The binder covers a mostly helical surface of a Sel1 repeat family protein from Streptomyces. At one end is an exposed loop, in the middle a patch of aliphatic side chains, and at the other end a stretch rich in acidic residues. Every structure and effect described here is computed, and none has been confirmed by experiment.

Target sequence: MSVPATPDAALWRLVRAAYDDGHPISMQDAARAAELGYVQGMVVYGIGLGNVGRDAEAEGWLRRSITHGDPMGSVALGTLYLDRGDLDEAERVIRPVAESGNAGAKEALAEIRQRRAARR

Starting binder, 84 residues: MTKEEIIKAIKEAKERSEKKDEVNFPFNKEIIKKLEKLPEEEREEVLEKAYKLFGRPIRVFIRMFSGGNSPVLKTFFKVLKKLR

The two are predicted to dock like this:
């Protein structure tokens, strides 16, 4: 995915600071980055949407990030599914990333398994 | 950072998320590293307080910024089981 070269260099820096280090970014800037096709923006905006209960929109943007291969999109979407109790959907998106070694995904998969066992 | 300083930063992050239209990360990478250095009992206390303040969103941030075999991830898993 290409990054726009001219008016959005500042936007790109804000998106990377949020994605890489957890610095705050406005919902407006995150939305713009996602709409411009920045995969990291899709992840950050999707997380922000989920944080305020806009789950259907969050799911849409996080799914788009996953089609571009971003493991943090899978971690975020799987967490959203876990919060809803959708253990099958959570495992579908989390398992491949956990098997590739992502620490957050491994913890999420452990939570999925623990919650399945507790249902019994 | 001390336990009290971390708690203060988390409360300020909550306040910002309620008053501003921001994607706010109550835990950033640096705070995660500070949590790794706390004694387990204090880390557990901070994570319990953070979960009570933020609830659902804090999971994704801890998963996103914690490294493999992280004591923060392990402690948080224990906190989730206890509070769930």
């Amino acid at each position: 995915m290409s990054v726009p070269a001219t008016p959005d260099a500042a936007l790109w820096r804000l998106v990377r600071a949020a994605y890489d280090d957890g610095h705050p970014i406005s919902m407006q800037d995150a939305a713009r980055a996602a709409e411009l096709g920045y995969v990291q923006g899709m992840v950050v905006y999707g997380i922000g949407l989920g944080n305020v209960g806009r789950d259907a929109e969050a799911e849409g943007w996080l799914r788009r990030s996953i089609t571009h291969g971003d493991p943090m999109g899978s971690v975020a979407l799987g967490t959203l599914y876990l919060d809803r109790g959708d253990l099958d959907e959570a495992e579908r998106v989390i398992r491949p990333v956990a098997e590739s070694g992502n620490a957050g995904a491994k913890e999420a998969l452990a939570e999925i398994r623990q919650r399945r066992a507790a249902r019994r | 950072m001390t336990k009290e300083e971390i708690i203060k930063a988390i409360k300020e992050a909550k306040e910002r998320s309620e008053k501003k239209d921001e994607v706010n990360f109550p835990f950033n990478k640096e705070i995660i590293k500070k949590l790794e250095k706390l004694p387990e009992e204090e880390r557990e206390e901070v994570l319990e307080k953070a979960y009570k303040l933020f609830g659902r969103p804090i999971r994704v941030f801890i998963r996103m910024f914690s490294g493999g075999n992280s004591p923060v991830l392990k402690t948080f898993f224990k906190v989730l089981k206890k509070l769930r």

All substitutions are in the binder. Each mutant is built on and compared with the parent sequence, the best design up to that point.

## Mutant 1: positions 21, 22, 25 and 29

The substitutions p.Asp21Phe, p.Glu22Ala, p.Phe25Asn and p.Lys29Gln are together predicted to impair binding. Binder residue 21 loses its backbone hydrogen bond to target Met27, although Ala22 makes one to target Ile25. Asn25 gives up the phenyl ring's contacts with target Ala18 and Val44, and Gln29 cannot keep the salt bridge to target Asp21. Any of these losses could contribute.

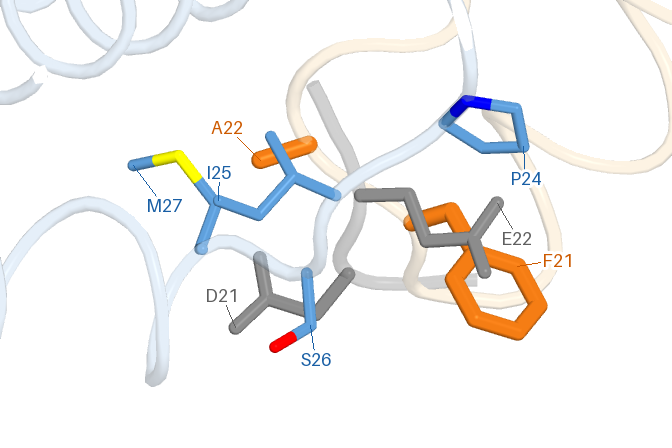
p.Glu22Ala and p.Asp21Phe beside target Pro24, Ile25, Ser26 and Met27, with old side chains gray, new ones orange and target residues blue. Dashes in these pictures mark polar contacts in a single prediction; the text goes by what most predictions agree on, which may be fewer bonds.

## Mutant 2: positions 16, 22, 61 and 63

With p.Arg16Glu, p.Glu22Leu, p.Phe61Ile and p.Arg63Phe, the predicted effect is neutral, and the parent sequence stays. Phe63 still lies against target Val75, Thr79 and Ala108, but lacks the arginine's salt bridges to target Glu107 and Glu111. Ile61 loses target Ile47, which binder Met64 picks up. Those salt bridges look dispensable, unless another substitution compensates.

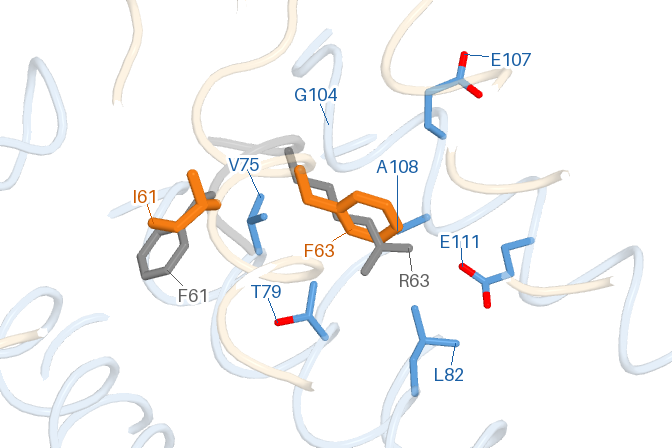
p.Arg63Phe and p.Phe61Ile, with target Val75, Thr79, Glu107, Ala108 and Glu111.

## Mutant 3: positions 21, 60, 64 and 77

Combining p.Asp21Ile, p.Val60Leu, p.Met64Asn and p.Phe77Val has a strongly negative predicted effect. In the binder's fourth helix, Leu60 trades target Thr79 for Val75, while the shorter, polar Asn64 no longer reaches target Tyr19. In the fifth helix, Val77 retains only target Glu107. Poorer coverage of the hydrophobic middle is a plausible cause, though no substitution is isolated.

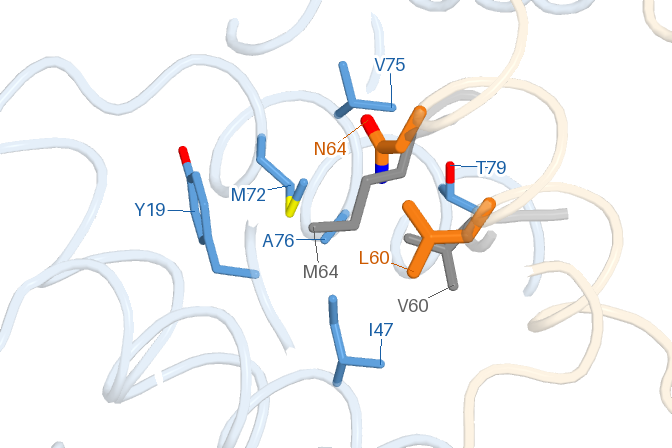
p.Val60Leu and p.Met64Asn facing target Tyr19, Ile47, Met72, Val75, Ala76 and Thr79.

## Mutant 4: positions 21 and 63

The pair p.Asp21Gln and p.Arg63His is predicted to impair binding. Gln21 keeps the backbone bond to target Met27 but loses the packing against it, and His63 touches only target Val75. Binder Lys29 also loses its backbone bond to target Asp21. Mutant 2 tolerated losing the salt bridges from position 63, so they are unlikely to be the whole explanation.

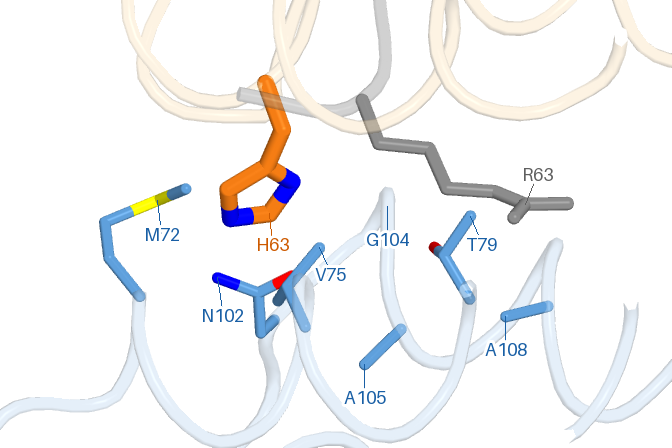
p.Arg63His near target Met72, Val75, Thr79 and Gly104.

## Mutant 5: positions 22, 57, 77 and 84

For p.Glu22Leu, p.Pro57Tyr, p.Phe77Tyr and p.Arg84Glu, the predicted effect is negative. Tyr57 extends to target Gly50 and Leu80, but Leu22 loses target Ile25 and Tyr77 loses target Ala110. Reversing the charge at the binder's C-terminus removes a salt bridge to target Glu111. An acid probably suits that neighborhood poorly, although its share of the effect is unknown.

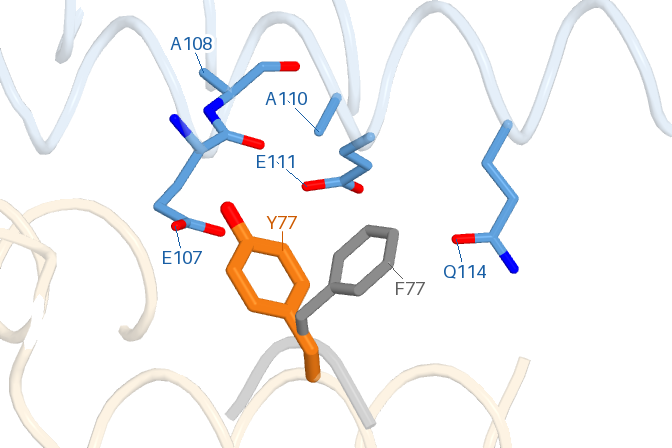
p.Phe77Tyr beside target Glu107, Ala110, Glu111 and Gln114.

## Mutant 6: position 80

On its own, p.Leu80Ile is predicted to leave binding essentially unchanged, and it is not kept. The leucine only grazes target Glu107 and Glu111. Isoleucine settles against Glu111, while binder Arg84 stops packing there, so this conservative swap seems to exchange one peripheral contact for another.

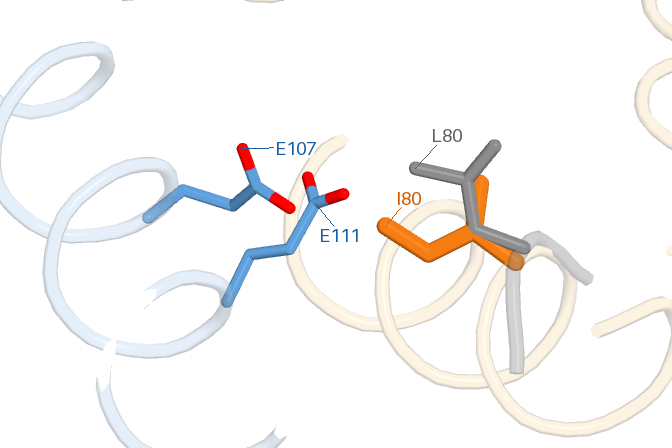
p.Leu80Ile next to target Glu107 and Glu111.

## Mutant 7: positions 21, 65, 71 and 77

This mutant carries p.Asp21Gly, p.Phe65Tyr, p.Pro71Glu and p.Phe77Leu, and is predicted to impair binding. Tyr65 gains a hydrogen bond to the backbone of target Ala18 but gives up the ring's packing against target Asp21 and Gly22. Beside the flexible Gly21, binder Glu22 lets go of target Ile25 and Ser26. Leu77 keeps only target Glu107, and Glu71 makes no lasting contact. A looser hold on the target loop may be responsible.

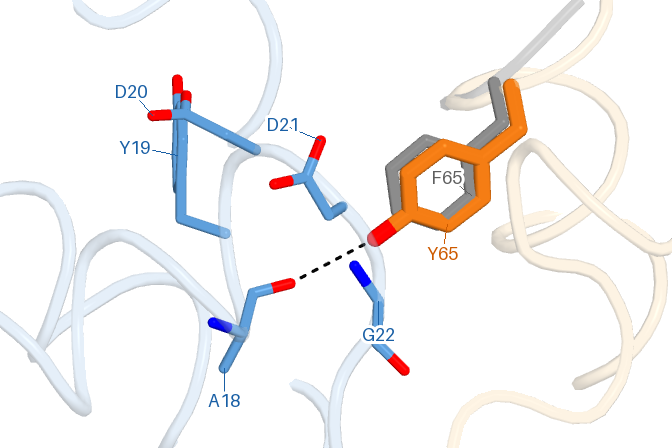
p.Phe65Tyr beside target residues Ala18 to Gly22.

## Mutant 8: position 77

Tested alone, p.Phe77Tyr has a neutral predicted effect, and the parent sequence is retained. The ring keeps target Ala110 and exchanges target Glu107 and Glu111 for Gln114. This polar edge apparently accommodates a hydroxyl, which suggests that Tyr77 by itself does not account for mutant 5.

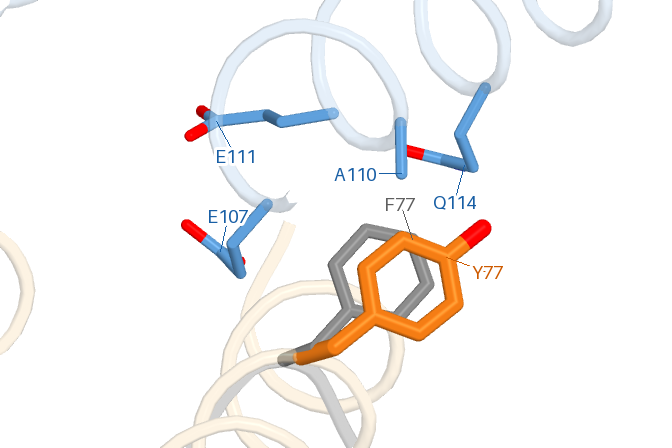
p.Phe77Tyr with target Glu107, Ala110, Glu111 and Gln114.

## Mutant 9: position 27

The single substitution p.Phe27Leu is predicted to improve binding, and gives the new parent sequence. Neither side chain has a steady contact with the target. Elsewhere, binder Arg16, Lys20 and Met64 gain target Pro24, Val52 and Ile47, respectively, while other contacts lapse, including binder Phe61 with Ile47. The smaller residue may let the binder loop settle differently, but no direct contact explains the gain.

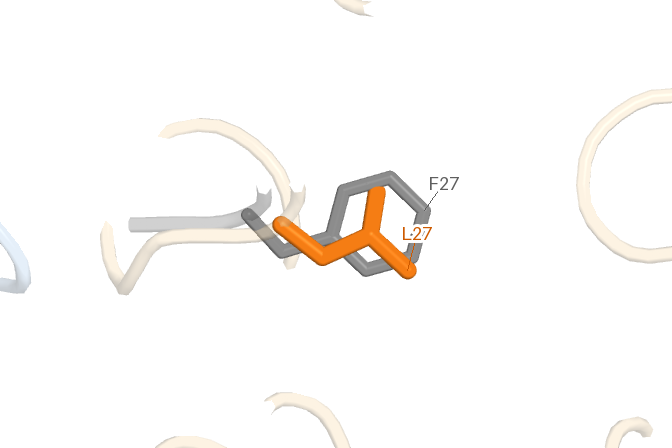
p.Phe27Leu, with no target residue near enough to be drawn.

## Mutant 10: position 60

The predicted effect of p.Val60Gln is negative. Valine sits against target Ile47, Ala76 and Thr79, and glutamine keeps Ile47 and Ala76 but loses Thr79. The likely difficulty is placing a longer, polar side chain in a largely nonpolar site that a compact, branched one fills well.

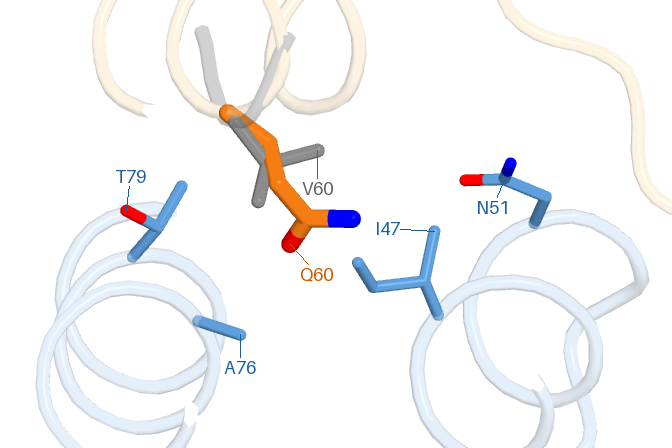
p.Val60Gln among target Ile47, Asn51, Ala76 and Thr79.

## Mutant 11: positions 63 and 73

Together, p.Arg63Ser and p.Leu73Phe have a positive predicted effect, and both enter the parent sequence. Ser63 touches only target Met72, while Phe73 lies over target Ala103 and Gly104, whose small size leaves room for a ring. Binder Arg59 now reaches target Ala108, and binder Arg56 gains a salt bridge to target Glu111. Removing the bulky arginine may let its neighbors move in, but the credit belongs to the pair.

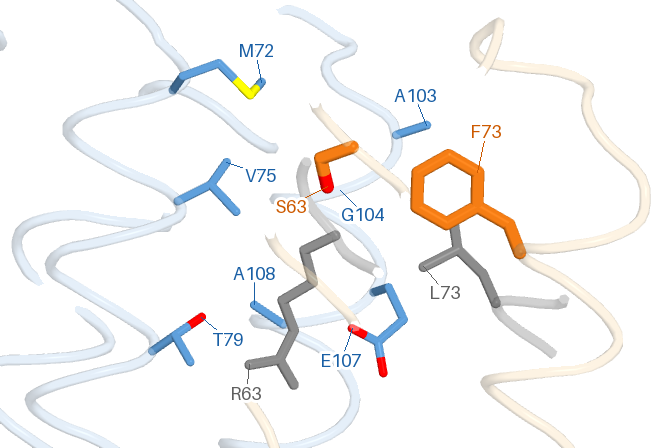
p.Arg63Ser and p.Leu73Phe facing target Met72, Val75, Ala103, Gly104 and Glu107.

## Mutant 12: positions 32, 57, 61 and 63

No appreciable change in binding is predicted for p.Ile32Met, p.Pro57Arg, p.Phe61Glu and p.Ser63Phe, so none is carried forward. Arg57 adds hydrogen bonds to target Gly50 and Asn51 and a salt bridge to target Asp83. Phe63 spreads over target Pro71, Met72, Val75 and Asn102, while Met32 and Glu61 make no steady contact. A richer set of contacts does not necessarily yield a better prediction.

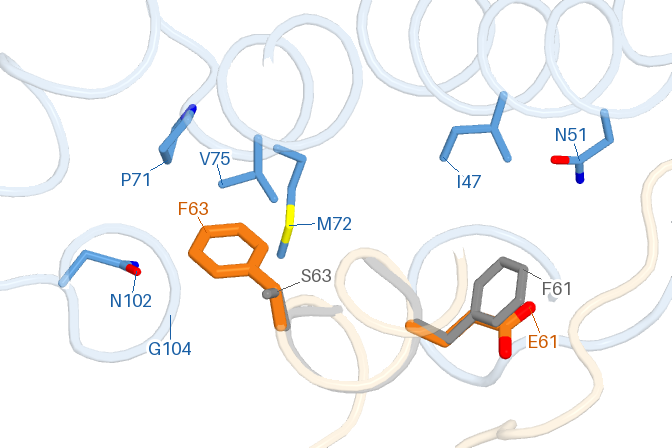
p.Ser63Phe and p.Phe61Glu, with target Ile47, Asn51, Pro71, Met72, Val75 and Asn102.

## Mutant 13: positions 24, 59, 77 and 80

Introducing p.Asn24Arg, p.Arg59Lys, p.Phe77His and p.Leu80Glu is predicted to impair binding. Arg24 gains target Pro24. Lys59 preserves the salt bridge to target Glu111 but loses the arginine's contacts with target Val75, Thr79 and Ala108, and His77 merely brushes target Glu107. Glu80 puts a negative charge beside target Glu111, so repulsion may contribute.

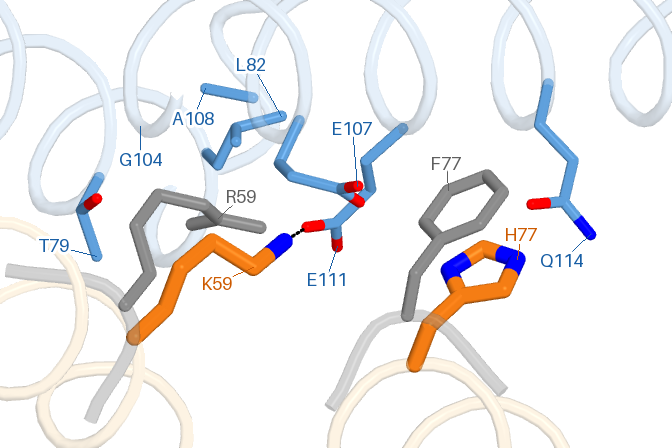
p.Arg59Lys and p.Phe77His near target Thr79, Glu107, Ala108 and Glu111.

## Mutant 14: positions 21, 23, 25 and 73

The predicted effect of p.Asp21Ala, p.Val23Ile, p.Phe25Tyr and p.Phe73Tyr is strongly negative. Ala21 and Ile23 keep their backbone bonds, Ile23 adds target Met27, and Tyr73 hydrogen-bonds to the backbone of target Gly104. Tyr25 exchanges target Val44 for His23. The enlarged side chains at 23 and 25 may fit poorly, but the contacts do not explain so large an effect.

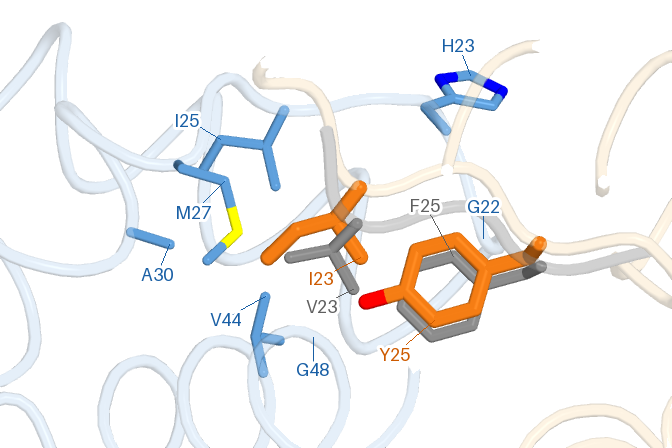
p.Val23Ile and p.Phe25Tyr against target Gly22, His23, Ile25, Met27, Val44 and Gly48.

## Mutant 15: positions 21, 24, 57 and 65

Here p.Asp21Gly, p.Asn24Arg, p.Pro57Arg and p.Phe65Asn give a negative predicted effect. Gly21 retains its backbone bond, and Arg24 and Arg57 rest against target Pro24 and Asn51, respectively. Asn65 replaces ring packing across target Asp20, Asp21 and Gly22 with a hydrogen bond to the Gly22 backbone. As in mutant 7, that may be a poor trade, though both mutants also carry Gly21.

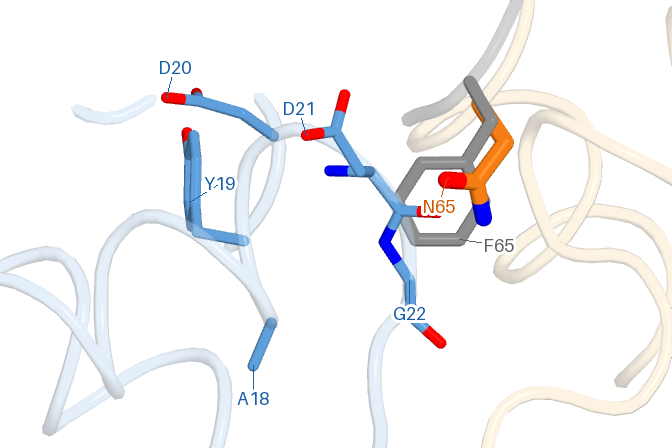
p.Phe65Asn beside target Tyr19, Asp20, Asp21 and Gly22.

## Mutant 16: positions 20, 23, 56 and 76

The set p.Lys20Ile, p.Val23Ile, p.Arg56Asn and p.Phe76His is predicted to impair binding severely. The binder shifts on the target, and Ile20 loses target Val52. Asn56 bonds to the backbone of target Gly50 but forfeits salt bridges to target Asp83 and Glu111, while binder Arg59 also loses Glu111. Ile23 again adds target Met27, and His76 stays clear of the target. Weaker charge pairing is one plausible cause, and Ile23, shared with mutant 14, is another.

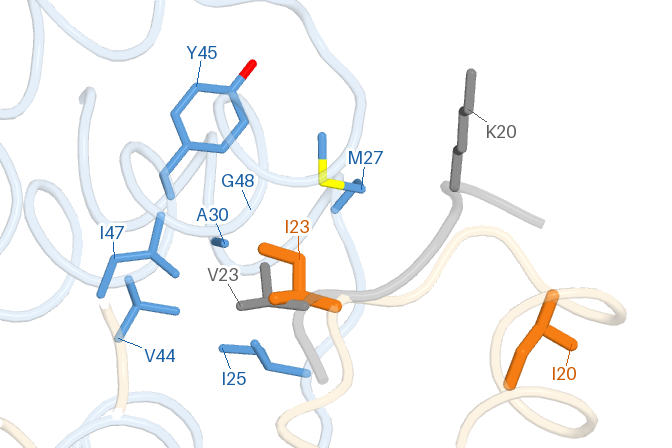
p.Val23Ile and p.Lys20Ile, with target Ile25, Met27, Val44, Ile47 and Gly48.

## Mutant 17: position 60

In the current parent sequence, p.Val60Gln has a strongly negative predicted effect. Glutamine forms a hydrogen bond to the backbone of target Ala76, but the valine's packing against target Ile47, Val75, Ala76 and Thr79 disappears. Binder Phe25 also loses target Val44. With mutant 10, this argues that a polar contact cannot replace the nonpolar fit here.

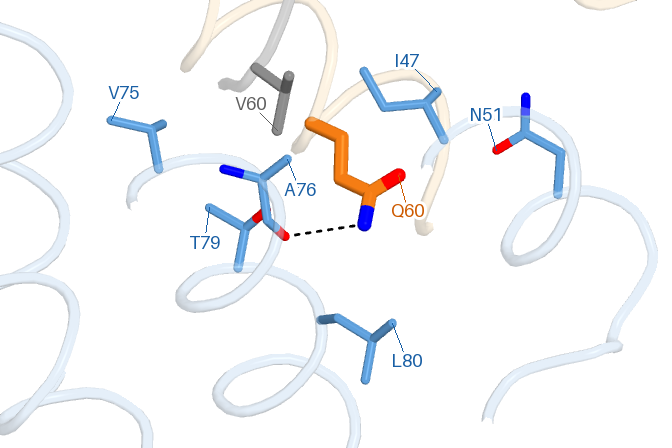
p.Val60Gln among target Ile47, Val75, Ala76 and Thr79.

## Mutant 18: positions 18, 59, 61 and 77

The combination p.Glu18Lys, p.Arg59Lys, p.Phe61Gln and p.Phe77Leu is predicted to improve binding, and becomes the parent sequence. Lys59 keeps the salt bridge to target Glu111, Leu77 touches target Glu107, and neither Lys18 nor Gln61 makes a steady contact. Binder Lys29, Arg56 and Pro57 gain contacts with target Asp20, Leu80 and Asn51, respectively. The added positive charge may suit this acidic target, but the contacts give no clear explanation. Lys59 and Leu77 each appeared earlier in a mutant with a negative predicted effect, so context probably matters.

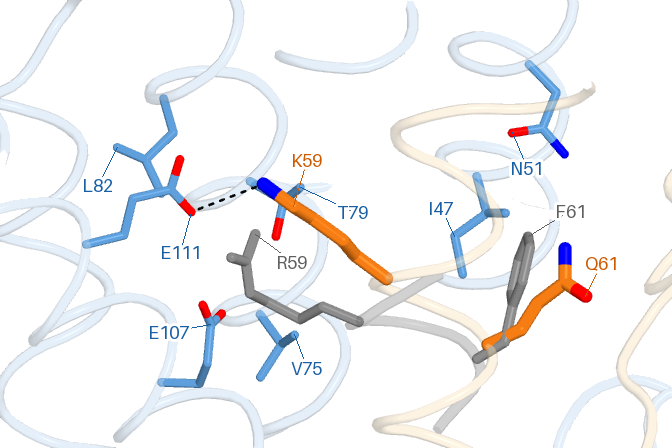
p.Arg59Lys and p.Phe61Gln near target Ile47, Asn51, Thr79 and Glu111.

## Mutant 19: positions 24 and 25

With p.Asn24Asp and p.Phe25Val, the predicted effect is strongly negative. Residue 24 hardly meets the target in either form, while Val25 keeps target Gly22 but loses Ala18. Valine is probably too short to cover the same surface, although the added negative charge could also count.

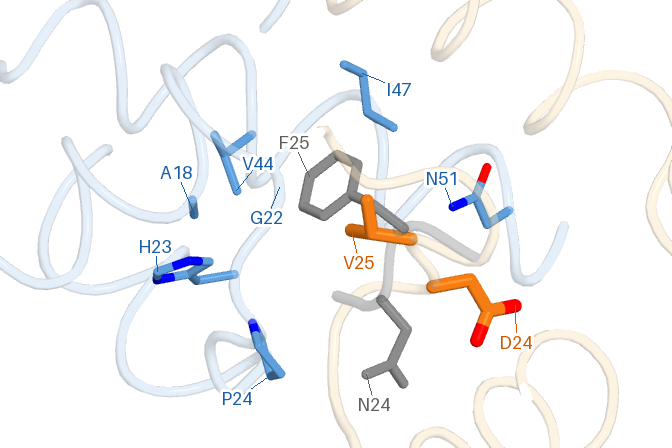
p.Phe25Val and p.Asn24Asp beside target Ala18, Gly22, Pro24, Val44 and Asn51.

## The resulting design

The best design is mutant 18, carrying p.Glu18Lys, p.Phe27Leu, p.Arg59Lys, p.Phe61Gln, p.Arg63Ser, p.Leu73Phe and p.Phe77Leu. It is predicted to bind far better than the starting binder, and its interface is modelled with confidence.

Final binder: MTKEEIIKAIKEAKERSKKKDEVNFPLNKEIIKKLEKLPEEEREEVLEKAYKLFGRPIKVQISMFSGGNSPVFKTFLKVLKKLR

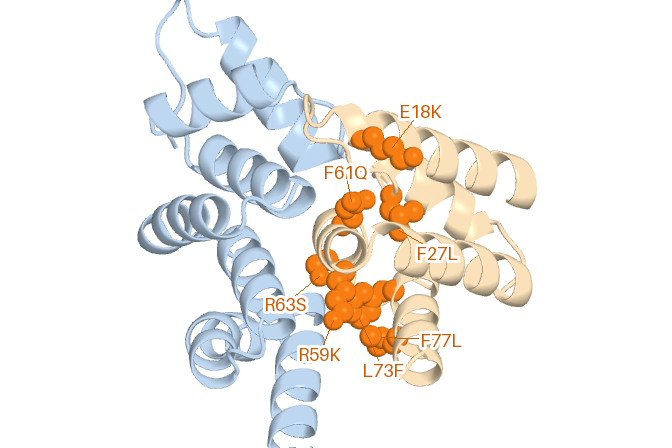
The whole final complex, with the target pale blue, the binder pale orange and side chains that differ from the start as orange spheres.

The predictions favor a compact hydrophobic residue at binder position 60, against target Ile47, Ala76 and Thr79, with Met64 covering target Tyr19, Ile47 and Met72. The case for Val60 is the firmest, since glutamine alone is unfavorable in both backgrounds tested.

Along the target loop, they favor keeping the backbone bonds from binder Asp21 and Val23 to target Met27 and Ile25, phenyl rings at binder positions 25 and 65, and binder Lys29 paired with target Asp21. That evidence comes from combined substitutions. Leucine is preferred to phenylalanine at binder position 27, apparently indirectly.

At the acidic end, the predictions favor basic residues at binder positions 56 and 59, facing target Asp55, Asp83 and Glu111, and Ser63 together with a Phe73 ring over target Ala103 and Gly104. Binder positions 61 and 77 appear more permissive. The changes to avoid are glutamine at 60 and, more tentatively, acids near target Glu111, a larger residue at 23, and small or polar replacements for the rings at 25 and 65.